Interviewer: The target is a peptidase from a Candidatus Saccharibacteria bacterium.

Target sequence: MIGKILIGRVEKIAFPDLGGNILHARIDTGAKTSSIWASETEEVDAGLRVRFMAPGHDVYEDEIIFPHYDRVCISSSMGHKQLRYRIKMPIVMQKRRIMATFTLADRSSQTYPVLIGRSTLHGKFIVDVQLGSPLVEAEKRRLKELQAHIKEEHI

Starting minibinder: NEEEEEDEEEREELLRLLRAKEKEFDKLARELFKDSREYYESFRPGGSSDSGDDDDDSDVEEVDEELYDKFMAAGDEIEELKALL

The two are predicted to dock like this:
């Protein structure tokens, strides 16, 4: 396939609208639509107010209001249906800028805060599972601390 | 104790380096993504429909490779500095 870029099972993704912050993403050919961890969502007059990640992460500190959003029904592997907010944001992955669609999800128990699905990969990338940019130990520790903080707040 | 004072001075120096690198990262991000608002505005989602089965995320553009490499390297250095703190 001419023009397709080889990527791995985990990639670093820059988010221009999140201050250019870089998040790790699981590349998941089993998922149709990409998703990103958002801990707060609220419909307001100007749109959907969102905070990504969780308290303690730099990205969380700056809320964003999306003037355009919708809701989609997402089926889990267990057959349960959820209604999720869906937004679009530019991303940069492997030097390519993509206007990507994300559902907003609770990924507080997941290894990676971002999941990239087939709609983002289609026609643009080939996945080689031998490649990738997994979290290093320091990053894993910080993510686990962030996730533990969220669980303490729910107690 | 002399060791605790040295550790605190090292931590303060690491924080200064981290803040300086974060400013560099922000400058690189602003330059690398300077046209992102216009790009994002041209792809604003419609309010009425989304035929996700056939649609892919589209309109792929390559970014400035040298600027991207510097930006990603600055991000890596920020993570390295955070690991020392």
């Amino acid at each position: 396939m001419i023009g397709k870029i080889l990527i791995g099972r985990v990639e670093k993704i820059a988010f221009p609208d999140l201050g250019g912050n870089i998040l790790h993403a699981r590349i998941d050919t089993g998922a149709k639509t990409s998703s990103i961890w958002a801990s707060e969502t609220e419909e307001v007059d100007a749109g959907l107010r969102v905070r990504f990640m969780a308290p303690g992460h730099d990205v969380y500190e700056d809320e964003i209001i999306f003037p355009h959003y919708d809701r989609v029904c997402i089926s889990s592997s267990m057959g349960h249906k959820q209604l999720r907010y869906r937004i679009k944001m530019p991303i940069v992955m492997q030097k390519r800028r993509i206007m990507a669609t994300f559902t907003l999800a609770d990924r507080s128990s997941q290894t990676y805060p971002v999941l990239i699905g087939r709609s983002t990969l289609h026609g643009k990338f080939i996945v080689d599972v031998q490649l990738g940019s997994p979290l290093v130990e320091a990053e894993k520790r910080r993510l686990k601390e962030l996730q533990a903080h969220i669980k303490e707040e729910h107690i | 104790n002399e060791e605790e004072e040295e550790d605190e001075e090292e931590r303060e120096e690491l924080l200064r380096l981290l803040r300086a690198k974060e400013k560099e990262f922000d400058k690189l991000a602003r330059e690398l993504f300077k046209d992102s608002r216009e790009y994002y505005e041209s792809f604003r989602p419609g309010g009425s429909s989304d035929s996700g089965d056939d649609d892919d995320d589209s309109d792929v553009e390559e970014v400035d490779e040298e600027l991207y490499d510097k930006f990603m390297a600055a991000g890596d250095e920020i993570e390295e500095l955070k690991a020392l703190l």

Designer: Every structure and binding effect here is a prediction, and none of these binders has been made or tested.

Interviewer: The first step combines D26R, E61L and K82R in the binder. What happens?

Designer: Computed binding stays about level. Position 26 has no stable target contact either way. L61 keeps the backbone hydrogen bond to the target's R97 but trades a salt bridge for nonpolar contact. K82 pairs with the target's D58, whereas R82 sits near the like-charged R142. With no net gain, the starting design stays.

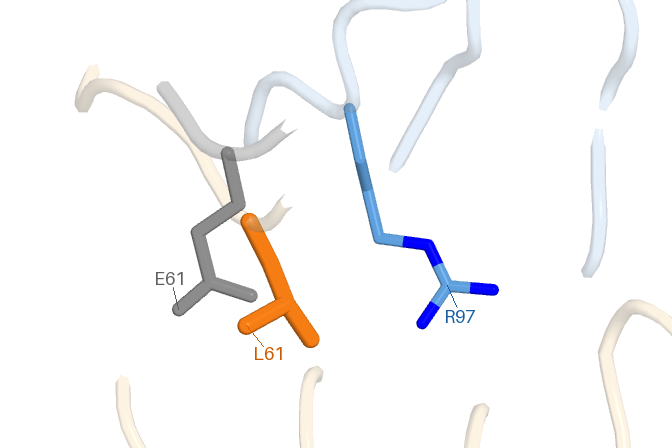
E61L beside the target's R97, with the old side chain gray, the new one orange and target residues blue. Only one of the repeated predictions is pictured each time, with dashes for its possible hydrogen bonds; a bond that most other predictions lack is treated as absent in the text.

Interviewer: What about V60K, K82M and A83S?

Designer: Predicted affinity falls sharply, and no reliable binding pose emerges. V60 lies against the target's R96 and K124, so a lysine there may be repelled. Methionine also cannot keep K82's salt bridge, while A83 only grazes the target. No replacement can be blamed alone.

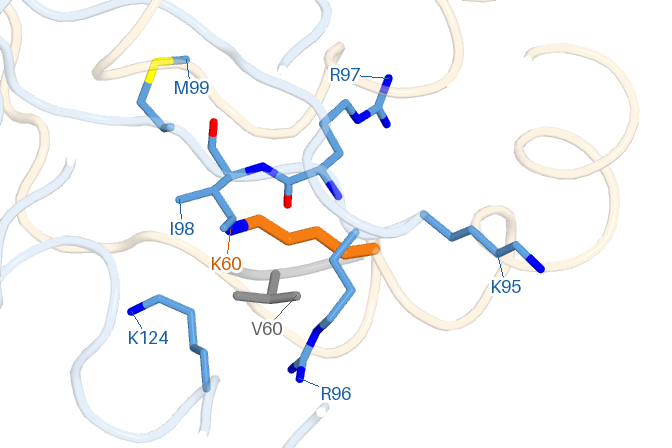
V60K laid onto the earlier design's pose, with the target's K95 through M99 and K124.

Interviewer: And E79R, in the binder's third helix?

Designer: It ranks about the same. E79 pairs with the target's R142 but sits near the negative E139. Arginine touches the target's H24 instead and approaches the positive K12. Each charge has an unfavorable neighbor, which may explain the tie.

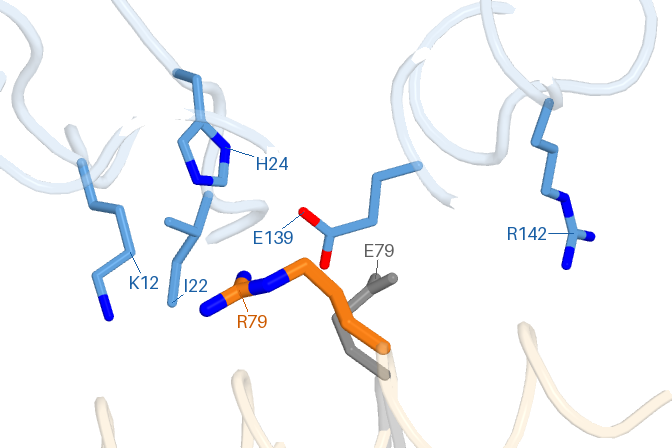
E79R with the target's K12, I22, H24, E139 and R142.

Interviewer: How does A83D fare?

Designer: Predicted affinity holds steady. Alanine, near the end of that helix, only brushes the target's A138 and R142. Aspartate makes fuller contact with A138 but gains no salt bridge, and the binder's D56 loses its pairing with the target's K124.

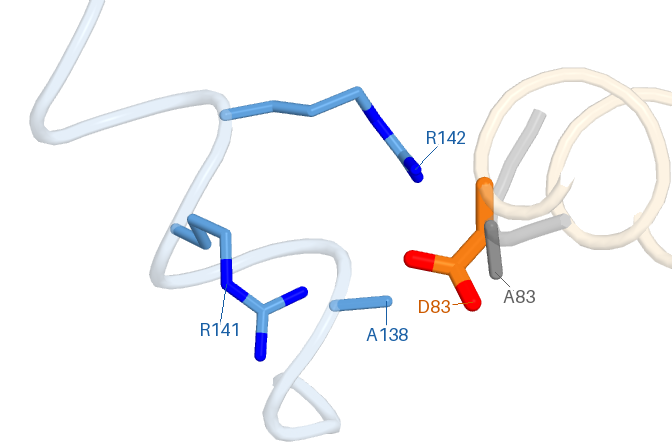
A83D near the target's A138, R141 and R142.

Interviewer: What does E65N do?

Designer: Computed binding goes down. E65, early in the third helix, lies along the target's K95 and forms a salt bridge with it. The shorter, neutral asparagine hardly reaches that lysine, so charge and length probably both help. The binder's R44 and D56 also lose interactions farther away.

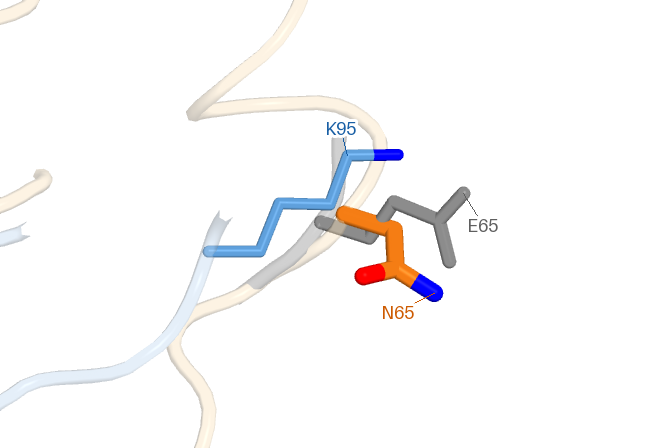
E65N beside the target's K95.

Interviewer: And Y68F, about a turn along?

Designer: The modelled interface deteriorates. Both rings rest against the target's V92 and K95, so local packing doesn't explain it. Elsewhere, the binder's Y39, R44 and D56 each lose an interaction. The missing hydroxyl may help settle the pose, but that is an inference.

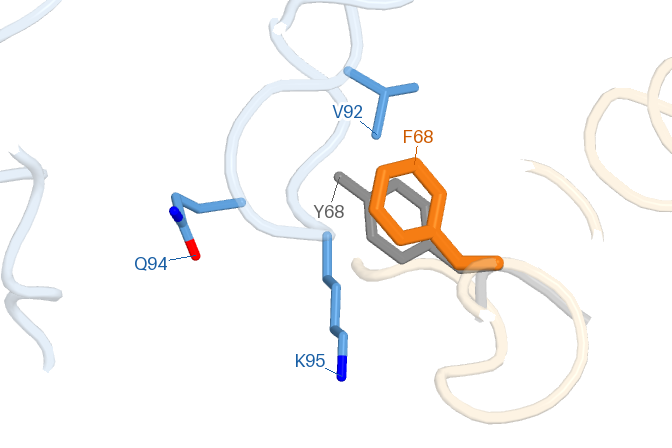
Y68F with the target's V92, Q94 and K95.

Interviewer: What comes of D57L, S58F and E65W together?

Designer: The design ranks far lower, with no dependable pose. The binder's loop residue D57 hydrogen-bonds to the target's T101 and T120 and, through its backbone, to S119 and K124. Leucine's side chain cannot form such bonds. Phenylalanine adds bulk where S58 skims the target's I98 and M99, and tryptophan removes the charge facing K95. Any of these could contribute.

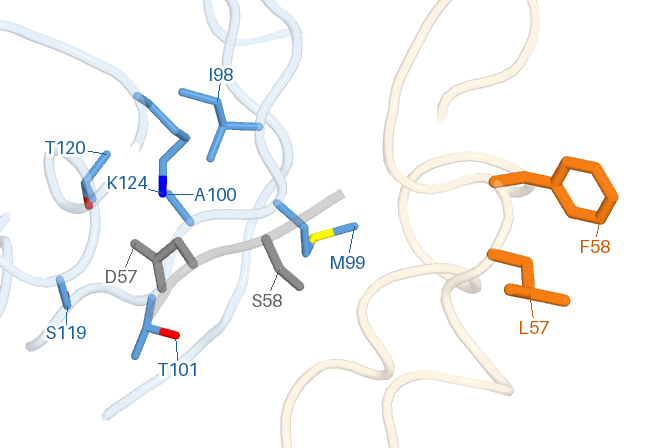
D57L and S58F laid onto the earlier design's pose, with the target's I98 through T101, S119, T120 and K124.

Interviewer: How about D35N, D56Q and Y68E?

Designer: Computed binding drops steeply, and the pose becomes uncertain. The binder's loop residues D35 and D56 form salt bridges with the target's R97 and K124, which neutral amides cannot preserve. Y68E also puts a charge where a ring covers the target's V92. These effects can't be separated here.

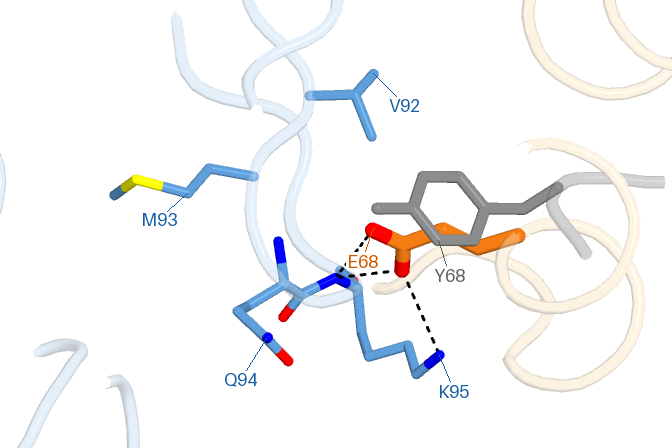
Y68E beside the target's V92, M93, Q94 and K95.

Interviewer: What happens with E61D?

Designer: Predicted affinity rises. The shorter acid, in the binder's strand, keeps both the salt bridge and the backbone hydrogen bond to the target's R97. The gains appear nearby: the binder's S58 forms a backbone hydrogen bond with the target's M99, and D59 pairs with R96 and touches K124. The strand may be seated better, although the binder's R44 leaves the target's H68. This becomes the best design so far and the base for the next step.

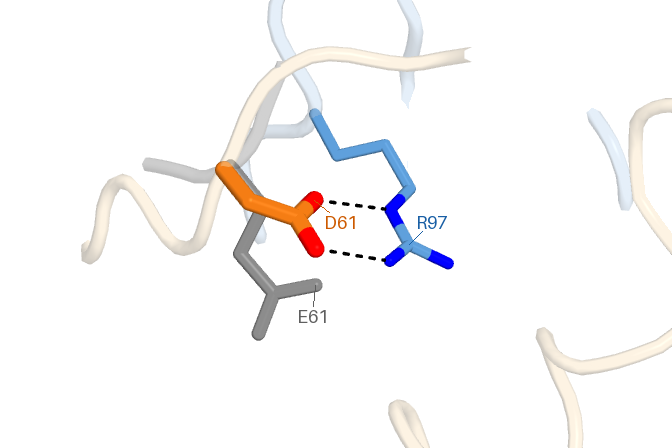
E61D beside the target's R97.

Interviewer: And its neighbor, with E62M?

Designer: The ranking hardly moves. Glutamate only skims the target's I5, K95 and R96, while methionine settles against them and reaches I2. The added contact brings no predicted benefit, so E62 stays.

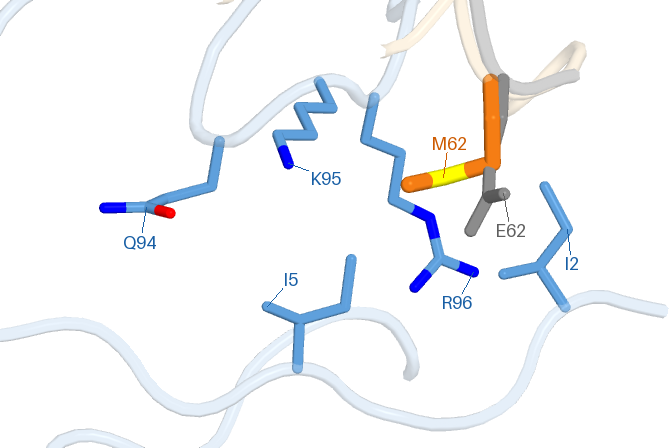
E62M with the target's I2, I5, Q94, K95 and R96.

Interviewer: What do Y40W, E62I and M72F give?

Designer: Computed binding is essentially unchanged. In the second helix, tryptophan keeps tyrosine's contacts with the target's P90 and M99 and adds I98. In the third, phenylalanine keeps methionine's contacts with the target's K12 and I22 and adds A14. I62 leans on K95. The contacts don't explain the tie, and the set isn't kept.

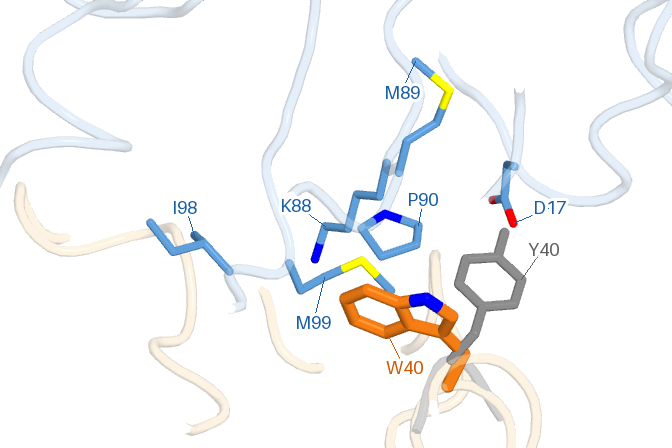
Y40W with the target's D17, K88, M89, P90, I98 and M99.

Interviewer: What about G46H, in the binder's long loop?

Designer: It ranks level with the best design so far. Glycine is just within reach of the target's H68, and histidine rests against K88 instead. The loop seems to have room for a side chain without profiting from it.

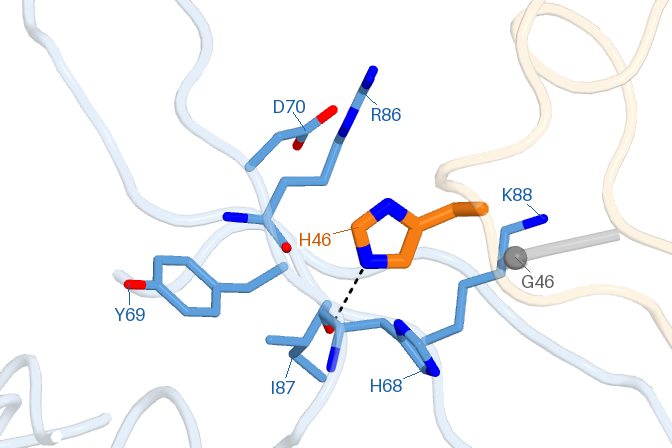
G46H, with the old binder laid onto the new pose, near the target's H68 through D70 and R86 through K88.

Interviewer: How do S36A, F43Y and V63D fare?

Designer: The modelled interface deteriorates badly, leaving no trustworthy pose. V63, just past the binder's strand, nestles against the target's V92 and K95, a greasy spot where aspartate would probably be costly to bury. F43Y adds a hydroxyl to the ring touching the target's M99, and S36 has only glancing contact with P16. The loss belongs to the set.

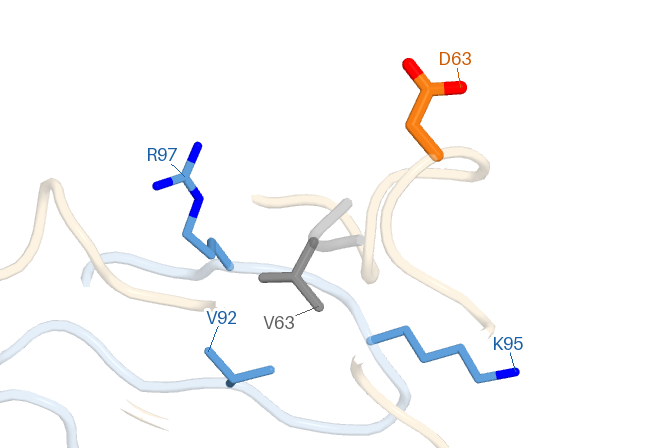
V63D laid onto the earlier design's pose, with the target's V92, K95 and R97.

Interviewer: And Y68D on its own?

Designer: Predicted affinity plunges, and no convincing pose remains. A short acid cannot cover the target's V92 and the hydrocarbon stem of K95 as tyrosine does, and the nearby positive charge apparently doesn't compensate. Since phenylalanine also ranks lower, both ring and hydroxyl seem to matter.

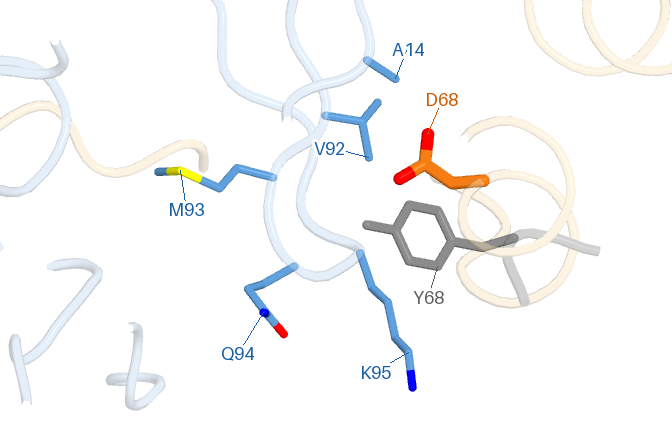
Y68D laid onto the earlier design's pose, with the target's A14 and V92 through K95.

Interviewer: What is the effect of E62L, M72R and G75P?

Designer: That combination ranks much lower and finds no reliable pose. Arginine brings a positive charge to where M72 touches the target's K12 and I22. Proline may distort the third helix where G75 passes the target's I22. Leucine seems a less likely cause, since methionine is tolerated at 62, but nothing is isolated.

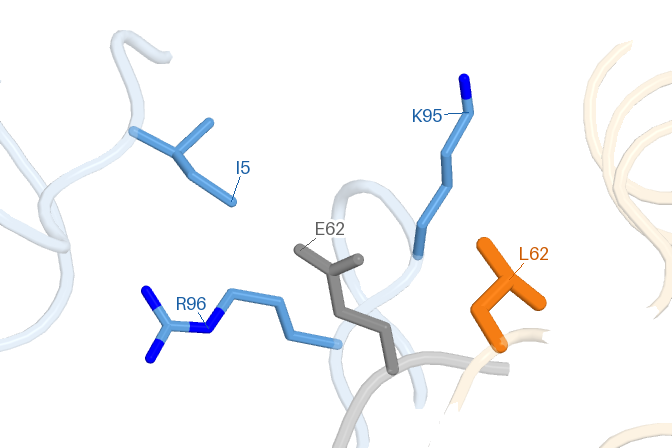
E62L laid onto the earlier design's pose, with the target's I5, K95 and R96.

Interviewer: What about Y40W, D59Y and M72F?

Designer: Computed binding goes up greatly. Y59 gives up aspartate's salt bridge with the target's R96 and lies against I2, R96 and K124, where a ring can cover long side chains. W40 touches the target's P90 and R97, and F72 spans K12, A14 and I22. The binder's R44 gains a salt bridge with the target's D17, and D35 a backbone hydrogen bond to R97.

Y40W and M72F give no gain alongside E62I, which points toward D59Y, though it may depend on them. All three carry forward in the new best design so far.

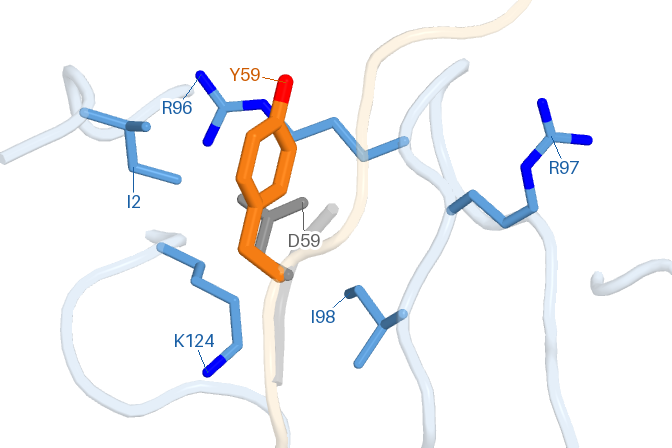
D59Y with the target's I2, R96, R97, I98 and K124.

Interviewer: How does F43Y do by itself?

Designer: Predicted affinity falls a long way. Either ring touches the target's M99, and the binder's W40 now does too. However, R44 loses the target's D17 and P90, and D35 loses its backbone bond to R97. The hydroxyl may be unwelcome in this nonpolar patch and shift the second helix.

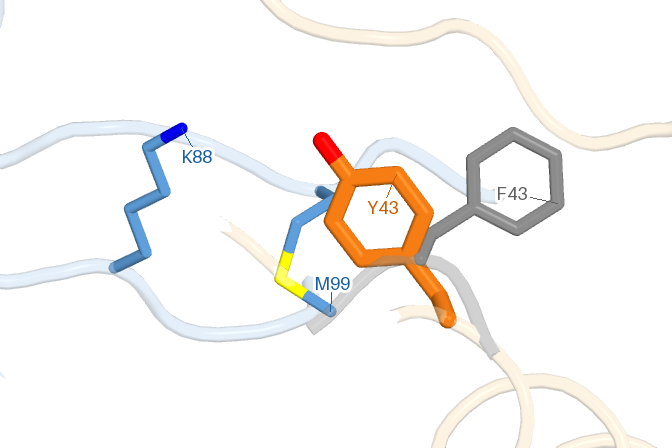
F43Y beside the target's K88 and M99.

Interviewer: And G75F?

Designer: The modelled interface deteriorates markedly. Glycine only grazes the target's I22, while phenylalanine presses against K12, I22 and H24. But the binder's F25 loses the target's G20, and the D35 backbone bond and R44 salt bridge disappear. The ring may wedge the helices away from the target, outweighing a new pairing of E62 with the target's R96.

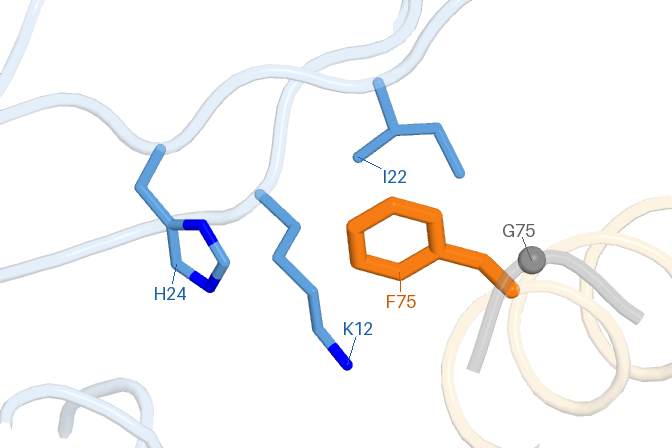
G75F with the target's K12, I22 and H24.

Interviewer: What does E22K do, in the binder's first helix?

Designer: Computed binding stays much the same. Glutamate has no lasting target contact, and lysine forms a salt bridge with the target's D58. The binder's K82 already pairs with that residue, so another partner may add little. The binder's D54 also comes near the target's like-charged D70. The replacement isn't kept.

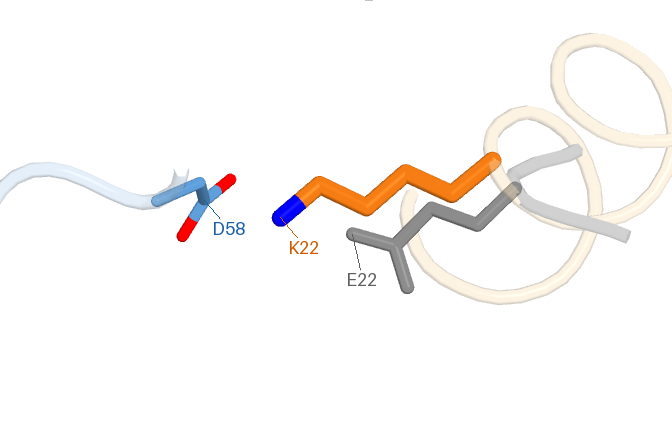
E22K beside the target's D58.

Interviewer: Which design is best overall?

Designer: The one carrying Y40W, D59Y, E61D and M72F. It ranks far higher than the start, and its interface is predicted with confidence.

Final sequence: NEEEEEDEEEREELLRLLRAKEKEFDKLARELFKDSREYWESFRPGGSSDSGDDDDDSYVDEVDEELYDKFFAAGDEIEELKALL

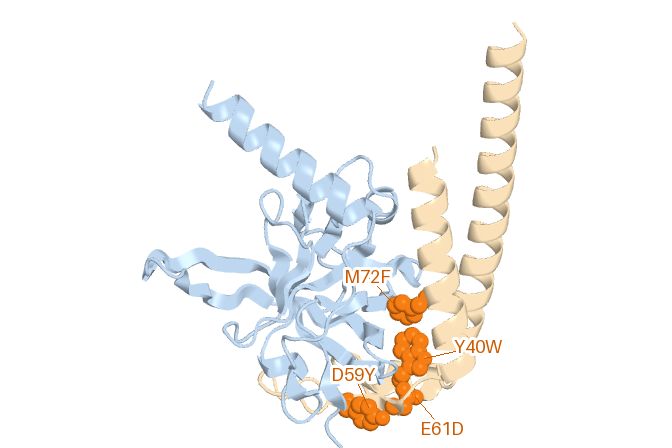
The whole final complex, with the target pale blue, the binder pale orange and the side chains that differ from the start as orange spheres.

Interviewer: What does this target want from a binder?

Designer: The predictions favor a strand whose backbone pairs with the target's K95, R97 and M99, with acids facing the basic side chains: a short aspartate at binder position 61 and glutamate at 65. Just before the strand, D57 anchors a hydrogen-bond network with the target's T101 and T120, although it is never changed alone.

They also favor aromatic cover over nonpolar patches: Y68 on the target's V92 and K95, F43 on M99, and, as a group, W40 on P90, Y59 on I2 and R96, and F72 on A14 and I22. The unchanged F25, F33 and F71 cover the target's A14 to I22 stretch, and V60 and V63 supply compact hydrophobic contacts.

The predictions argue against swapping tyrosine and phenylalanine at 43 or 68, putting an acid at 68, neutralizing 65, or adding bulk at 75. Charges at 60, 63 and 72 and proline at 75 are suspect, but only from combined replacements. Positions 22, 46, 62, 79 and 83 tolerate the single replacements tried, yet their new contacts bring no predicted gain.